Substitutions in an antibody Fv against a cupin domain-containing protein

Our target is a cupin domain-containing protein: MPIIRLYTGDDGQSHIEELDLESHPELAALQSTTGIVFRRVEPGYFSDWHCAPRRQFVITLEGEVEIGLGDGTVHRFGPGHATLAEDLTGQGHTTRAVGDRPRLTATVPLDG

Our starting Fv has heavy (HC) and light (LC) chains, each numbered sequentially: VH: EVQLVQSGAEVKKPGESLKISCKGSGYTFTDYWIGWVRQMPGKGLEWMGIIHAGESYIRYSPSFQGQVTISADKSITTAYLQWSSLKASDTAMYYCARSIGESDVFEFGLWGQGTLVTVSS VL: DIVMTQTPLSSPVTLGQPASISCRSSQSLFLSENFELLSWLQQRPGQPPRLLIYEASNRASGVPDRFSGSGAGTDFTLKISRVEAEDVGVYYCMQYANTTPTFGGGTKVEIK

Predicted structure:
Amino acid sequence: MPIIRLYTGDDGQSHIEELDLESHPELAALQSTTGIVFRRVEPGYFSDWHCAPRRQFVITLEGEVEIGLGDGTVHRFGPGHATLAEDLTGQGHTTRAVGDRPRLTATVPLDG
Amino acid sequence: EVQLVQSGAEVKKPGESLKISCKGSGYTFTDYWIGWVRQMPGKGLEWMGIIHAGESYIRYSPSFQGQVTISADKSITTAYLQWSSLKASDTAMYYCARSIGESDVFEFGLWGQGTLVTVSS
Amino acid sequence: DIVMTQTPLSSPVTLGQPASISCRSSQSLFLSENFELLSWLQQRPGQPPRLLIYEASNRASGVPDRFSGSGAGTDFTLKISRVEAEDVGVYYCMQYANTTPTFGGGTKVEIK
Repeated sequence: MPIIRLYTGDDGQSHIEELDLESHPELAALQSTTGIVFRRVEPGYFSDWHCAPRRQFVITLEGEVEIGLGDGTVHRFGPGHATLAEDLTGQGHTTRAVGDRPRLTATVPLDG
Repeated sequence: EVQLVQSGAEVKKPGESLKISCKGSGYTFTDYWIGWVRQMPGKGLEWMGIIHAGESYIRYSPSFQGQVTISADKSITTAYLQWSSLKASDTAMYYCARSIGESDVFEFGLWGQGTLVTVSS
Repeated sequence: DIVMTQTPLSSPVTLGQPASISCRSSQSLFLSENFELLSWLQQRPGQPPRLLIYEASNRASGVPDRFSGSGAGTDFTLKISRVEAEDVGVYYCMQYANTTPTFGGGTKVEIK
């Protein structure tokens, strides 16, 4: 399953980049974190425009999410997907829990 | 050793300009966020805005947008808060604060000592 | 803006006794992918603010374990298990769940 990076571009908008282990060897190395939190939300949960509050991994364990970007595109992800959320500035993104199952996530803030 | 040191107290008249400073030391200045917080006499805290020192990305509170200018000079590891024309209502204590780490934005774990600004005729 | 309401305004306590401070937000601070984004700050007389608790329940470095934070959604609590003389001051909550952090009005903790 893909790992993606959600980041702020020079245009002040959030963008998505796929991360593969060969071109991003740092993903295969031990990374320092401050903790982990598990969250469950019902389908239809919507978080309007916001930035990531810090660099963090968000891993979808169950259910599906739609990430909305400033260019009007919507990106859908399901179980086994990980997002490195780094869009700390700009317009940010929207988040919507979709599908017929609750979305269960693990969120892992990076330390540093 | 890691610290934020702010410029000294200021006594000003309405209409004058002012630029106060917040010098970071003991850490890599360009990796962290610096926020500015106002405390009017006898009142609580108000967030004014934030800057990422390395990327020079700035966000203001809606209440302070257009009222102040936030900037940084990474060559001397210093953040600034600036007024083009002070008002008596700008009389307050002003704090700078740094994020705990590089990866967070609003978790202010390191604070300057404050700069008292008094604006009176 | 999210309004943060603190109670009580003043909390006189006997040395060695517990203190409890409440903070209520006008909107839920729940983000499905994040910890509850709420901090507690302490301001001793004549001093700058000091971070005590971040993400609702995590103690900042160097903060004694007599301080604890809890809560979710709209209701948050800071507890001091045994108040000491050095705990005198004003305590503020701050939400940072969106891109515009806001503070509560403060709670003065004083001895007696």

Every structure and outcome here is a computed prediction, with no experiment to confirm it.

The first trial is HC R59->L. Should we make it, predicted recognition of the target deteriorates sharply. The arginine, in CDR-H2, only grazes target C51, T89 and G90. With leucine, the binder cannot be placed reliably, so contacts cannot explain the drop. We keep the starting design.

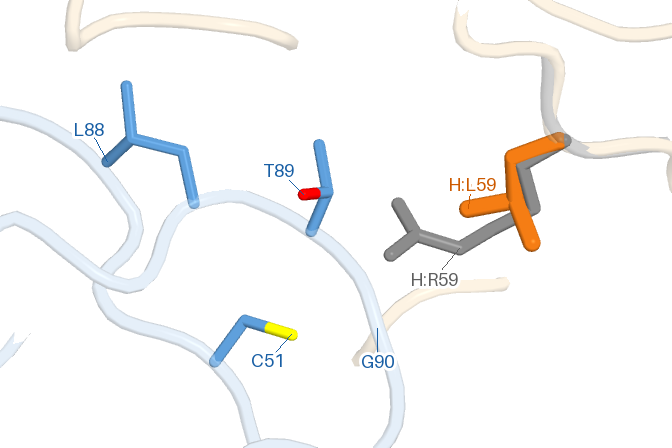
HC R59->L, laid onto the earlier pose, with the old side chain gray, the new one orange, and target C51, L88, T89 and G90 blue. Throughout, dashed lines are the polar contacts of just the one model drawn; some don't hold up in repeat predictions, and the text doesn't count them.

Looking at LC F35->G, in CDR-L1, the predicted verdict is favorable. The phenylalanine rests against target V37 and P109, while glycine merely brushes target R39. Bonds to target G112 and a salt bridge to R39 disappear, but HC D104 pairs with target R54 and LC E33 gains a backbone hydrogen bond to target R39. Glycine may let the loop settle more comfortably. We carry it forward.

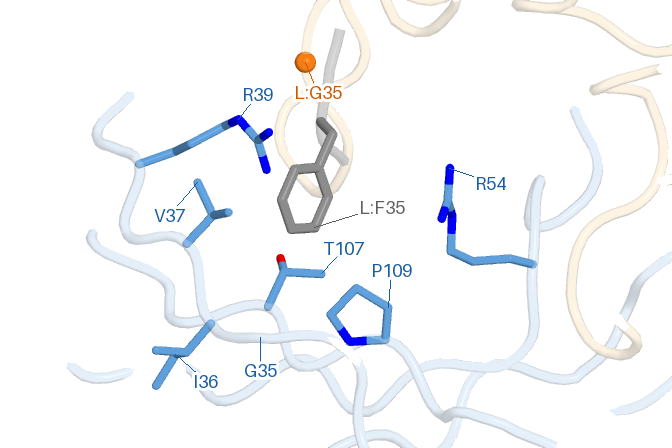
LC F35->G, with target V37, R39, R54 and P109.

If we make LC F30->H in the same loop, we expect weaker binding than with the best design so far. Phenylalanine lies against target V41 and Y45, with a backbone hydrogen bond to the latter. Histidine retains only the packing against Y45, suggesting that a smaller, more polar ring covers this hydrophobic patch less well. Phenylalanine stays.

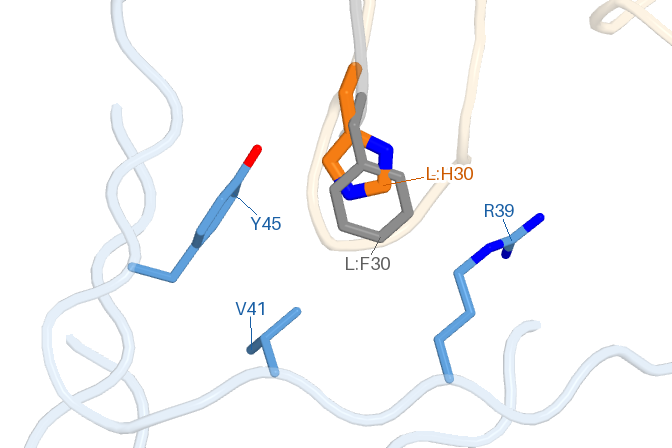
LC F30->H, with target R39, V41 and Y45.

The HC Y57->V variant is predicted to be a better binder than the best design so far. Both side chains reach from CDR-H2 to target T89, so the contacts do not reveal why the smaller, branched one is preferred. We adopt the valine.

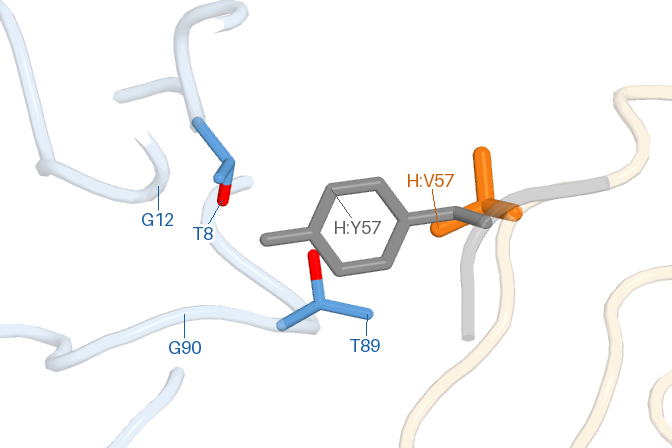
HC Y57->V, with target T8, G12, T89 and G90.

Introduce HC E102->K + LC N34->S, and what you get is an improvement in modelled binding. In CDR-H3, lysine touches target G112 as glutamate does, despite the reversed charge. In CDR-L1, serine preserves the asparagine's hydrogen bonds to target R39 and Q56 and its contact with P53. Around them, HC S103 gains a hydrogen bond to target G112, and LC E33 gains one to target Q56 and settles against R103, although HC D104 loses its salt bridge. We cannot divide the credit, and both substitutions go forward.

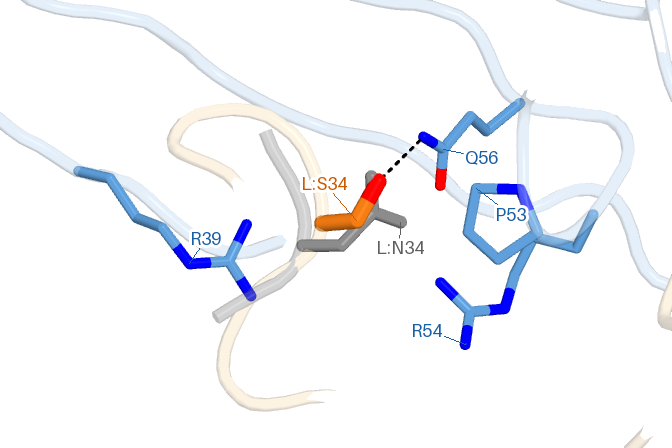
LC N34->S, with target R39, P53, R54 and Q56.

We would expect LC G35->F to bind far more weakly than the best design so far. Restoring the ring recovers contact with target V37 and P109, but costs the backbone hydrogen bonds from LC E33 to target R39 and from HC V105 to target P53. HC R59 also stops resting on target T89. Bulk here seems to unseat the wider interface, so glycine stays.

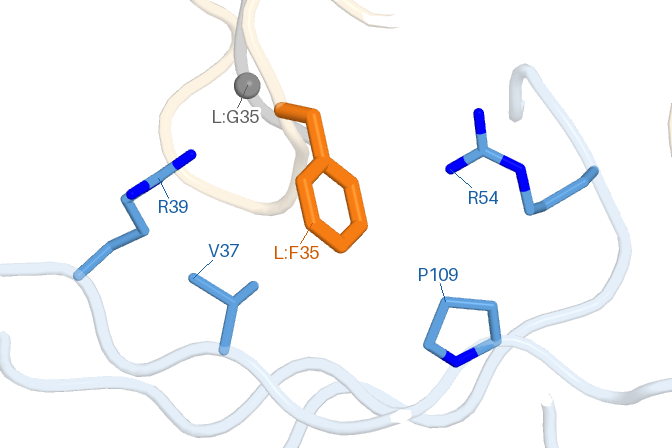
LC G35->F, with target V37, R39, R54 and P109.

Should we make LC L31->F + LC S32->I, predicted recognition deteriorates. In CDR-L1, phenylalanine keeps the leucine's contact with target H50 and adds S47. Isoleucine reaches beyond the serine's partners, target V41 and Y45, to R39, R40, R103 and T105. Yet LC E33 loses its packing against target R103, as does HC R59 against target T89. The larger pair may gain contacts at the expense of more useful ones. We take neither.

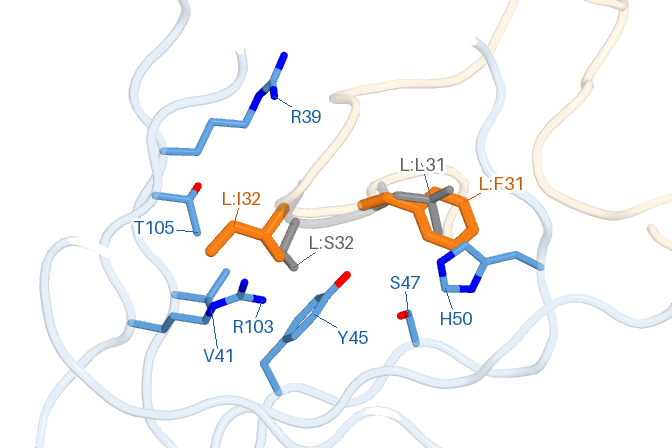
LC L31->F + LC S32->I, with target V41, Y45, S47, H50 and R103.

For LC L31->S + LC E33->I, the computed verdict is strongly unfavorable. Serine gives up the leucine's contact with target H50. Isoleucine still meets target V58, but cannot replace the glutamate's salt bridge to target R103, and the backbone hydrogen bond to Q56 goes too. Losing the charge pair is a plausible cause, though this trial does not isolate it. Both substitutions are set aside.

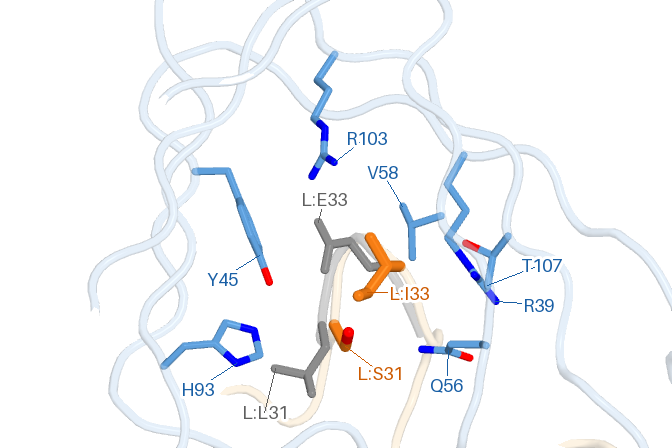
LC L31->S + LC E33->I, with target R39, Q56, V58, R103 and T107.

If we make HC S103->H, the binder is predicted to bind about equally well. Both residues hold CDR-H3 to target R55 through a bond between backbones. Serine also bonds to the target backbone at L110 and G112, whereas histidine does so at D111 and adds a hydrogen bond to R55. It looks like an even trade, and we stay with serine.

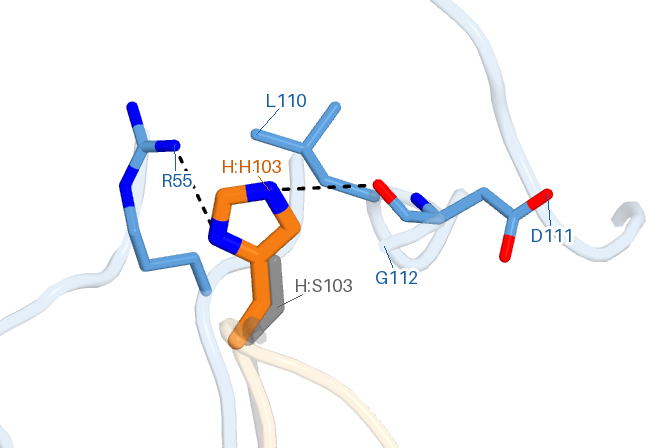
HC S103->H, with target R55, L110, D111 and G112.

The LC S32->F + LC S34->G variant is modelled as a far worse binder than the best design so far. Phenylalanine spreads from target V41 and Y45 onto R39, R40, R103 and T105, while glycine loses the serine's hydrogen bonds to target R39 and Q56. The heavy chain also loses bonds to target L88 and P53. Crowding, lost polar anchors or both could be responsible. We keep both serines.

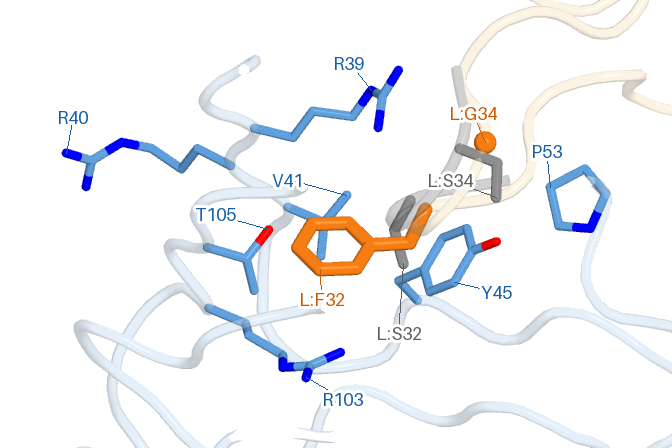
LC S32->F + LC S34->G, with target R39, V41, Y45, P53 and R103.

Introduce LC G35->A, and you get a steep decline in predicted binding. Like glycine, alanine hardly reaches target R39. Yet LC E33 loses its backbone hydrogen bond to that arginine, and HC R59 lets go of target L88 and T89. Since one methyl group causes much the same trouble as phenylalanine, the loop probably needs either glycine's tiny size or its unusual backbone angles. Glycine remains.

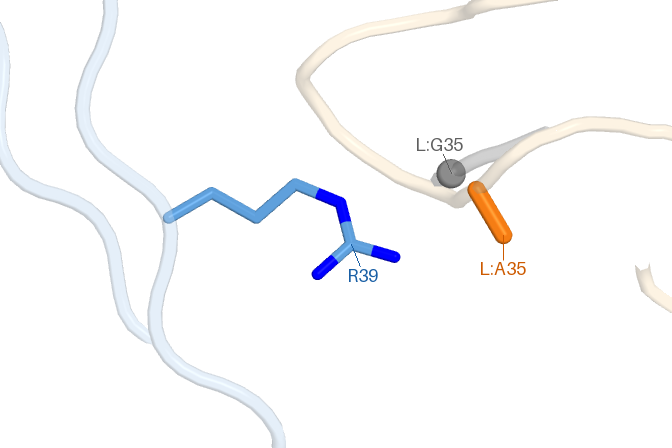
LC G35->A, with target R39.

Turning to HC R59->F, the predicted verdict is roughly neutral. In the best design so far, arginine bonds to the backbone of target L88 and leans on T89. Phenylalanine keeps only the latter contact, while HC V57 loses its own. So the charge seems dispensable. A broad, flat group may offer something leucine lacks, though the leucine trial uses an earlier design. We retain arginine.

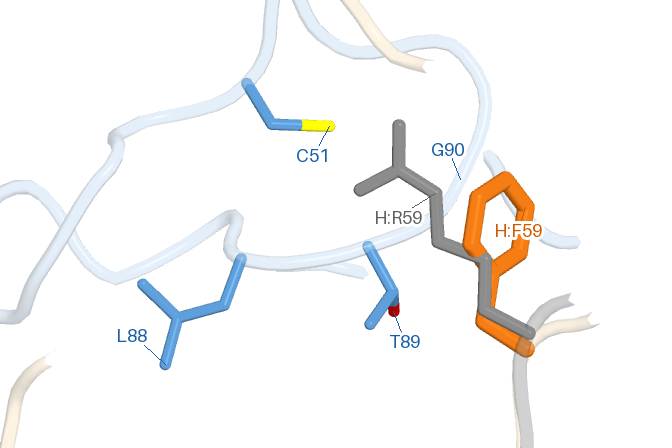
HC R59->F, with target C51, L88, T89 and G90.

We would expect LC S32->E to bind much more weakly than the best design so far. Glutamate keeps the serine's contacts with target V41 and Y45 and forms a salt bridge to target R103. But LC E33 loses its own bridge and packing there, and bonds to target H50 instead. The neighboring acids apparently compete for one arginine. Serine stays.

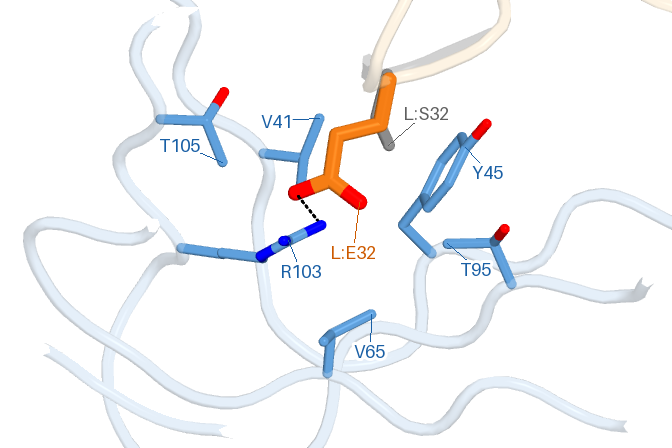
LC S32->E, with target V41, Y45, R103 and T105.

Should we make LC F30->E, predicted recognition falls sharply. The backbone hydrogen bond to target Y45 survives, but the ring's packing against target R39, V41 and Y45 is gone, along with hydrogen bonds elsewhere to target Q56 and G112. As with histidine, a polar side chain appears to be a poor cover for this patch. We keep phenylalanine.

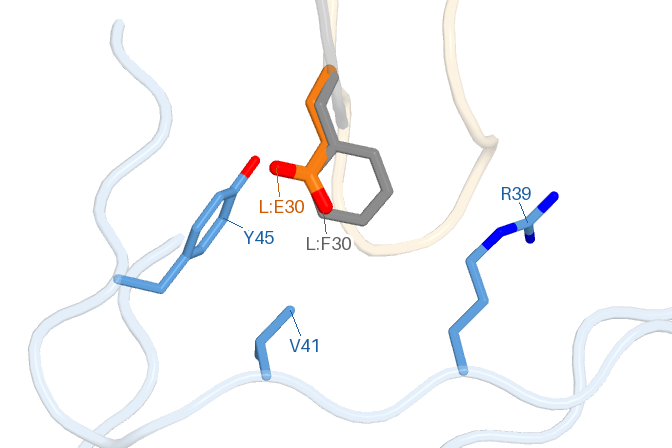
LC F30->E, with target R39, V41 and Y45.

The best design overall carries HC Y57->V + HC E102->K + LC N34->S + LC F35->G, and is predicted to bind far better than the start: VH: EVQLVQSGAEVKKPGESLKISCKGSGYTFTDYWIGWVRQMPGKGLEWMGIIHAGESVIRYSPSFQGQVTISADKSITTAYLQWSSLKASDTAMYYCARSIGKSDVFEFGLWGQGTLVTVSS VL: DIVMTQTPLSSPVTLGQPASISCRSSQSLFLSESGELLSWLQQRPGQPPRLLIYEASNRASGVPDRFSGSGAGTDFTLKISRVEAEDVGVYYCMQYANTTPTFGGGTKVEIK

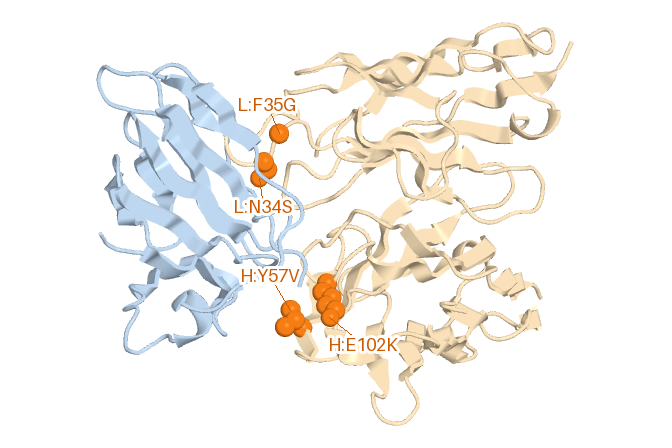
The final complex, with the target pale blue, the binder pale orange, and side chains that differ from the start as orange spheres.

So what does this target want? The predictions favor a CDR-L1 fitted closely to the target's strands. That means a hydrophobic ring at LC 30 against target V41 and Y45, and a glutamate at LC 33 paired with target R103. It means a small, neutral serine at LC 32, a serine at LC 34 bonding to target Q56, and leucine at LC 31 against target H50, although our evidence at LC 31, 33 and 34 comes only from paired substitutions. Most clearly, it means glycine at LC 35, which scarcely touches the target but seems to let its neighbors sit well.

On the heavy chain, the predictions favor valine over tyrosine at HC 57 and accept arginine or phenylalanine at HC 59, where HC W33 also meets the target loop at L88 and T89. CDR-H3 bonds through its backbone to target P53 and R55, tolerates serine or histidine at HC 103, and carries lysine at HC 102 as half of a favorable pair. HC E107 and LC E55 form salt bridges with target R54, though no trial tests them.

The predictions steer us away from leucine at HC 59, polar residues at LC 30, a competing acid at LC 32, probably bulk there too, and even a methyl group at LC 35. A side chain that gains contacts of its own can still lower predicted binding, so always check what its neighbors give up.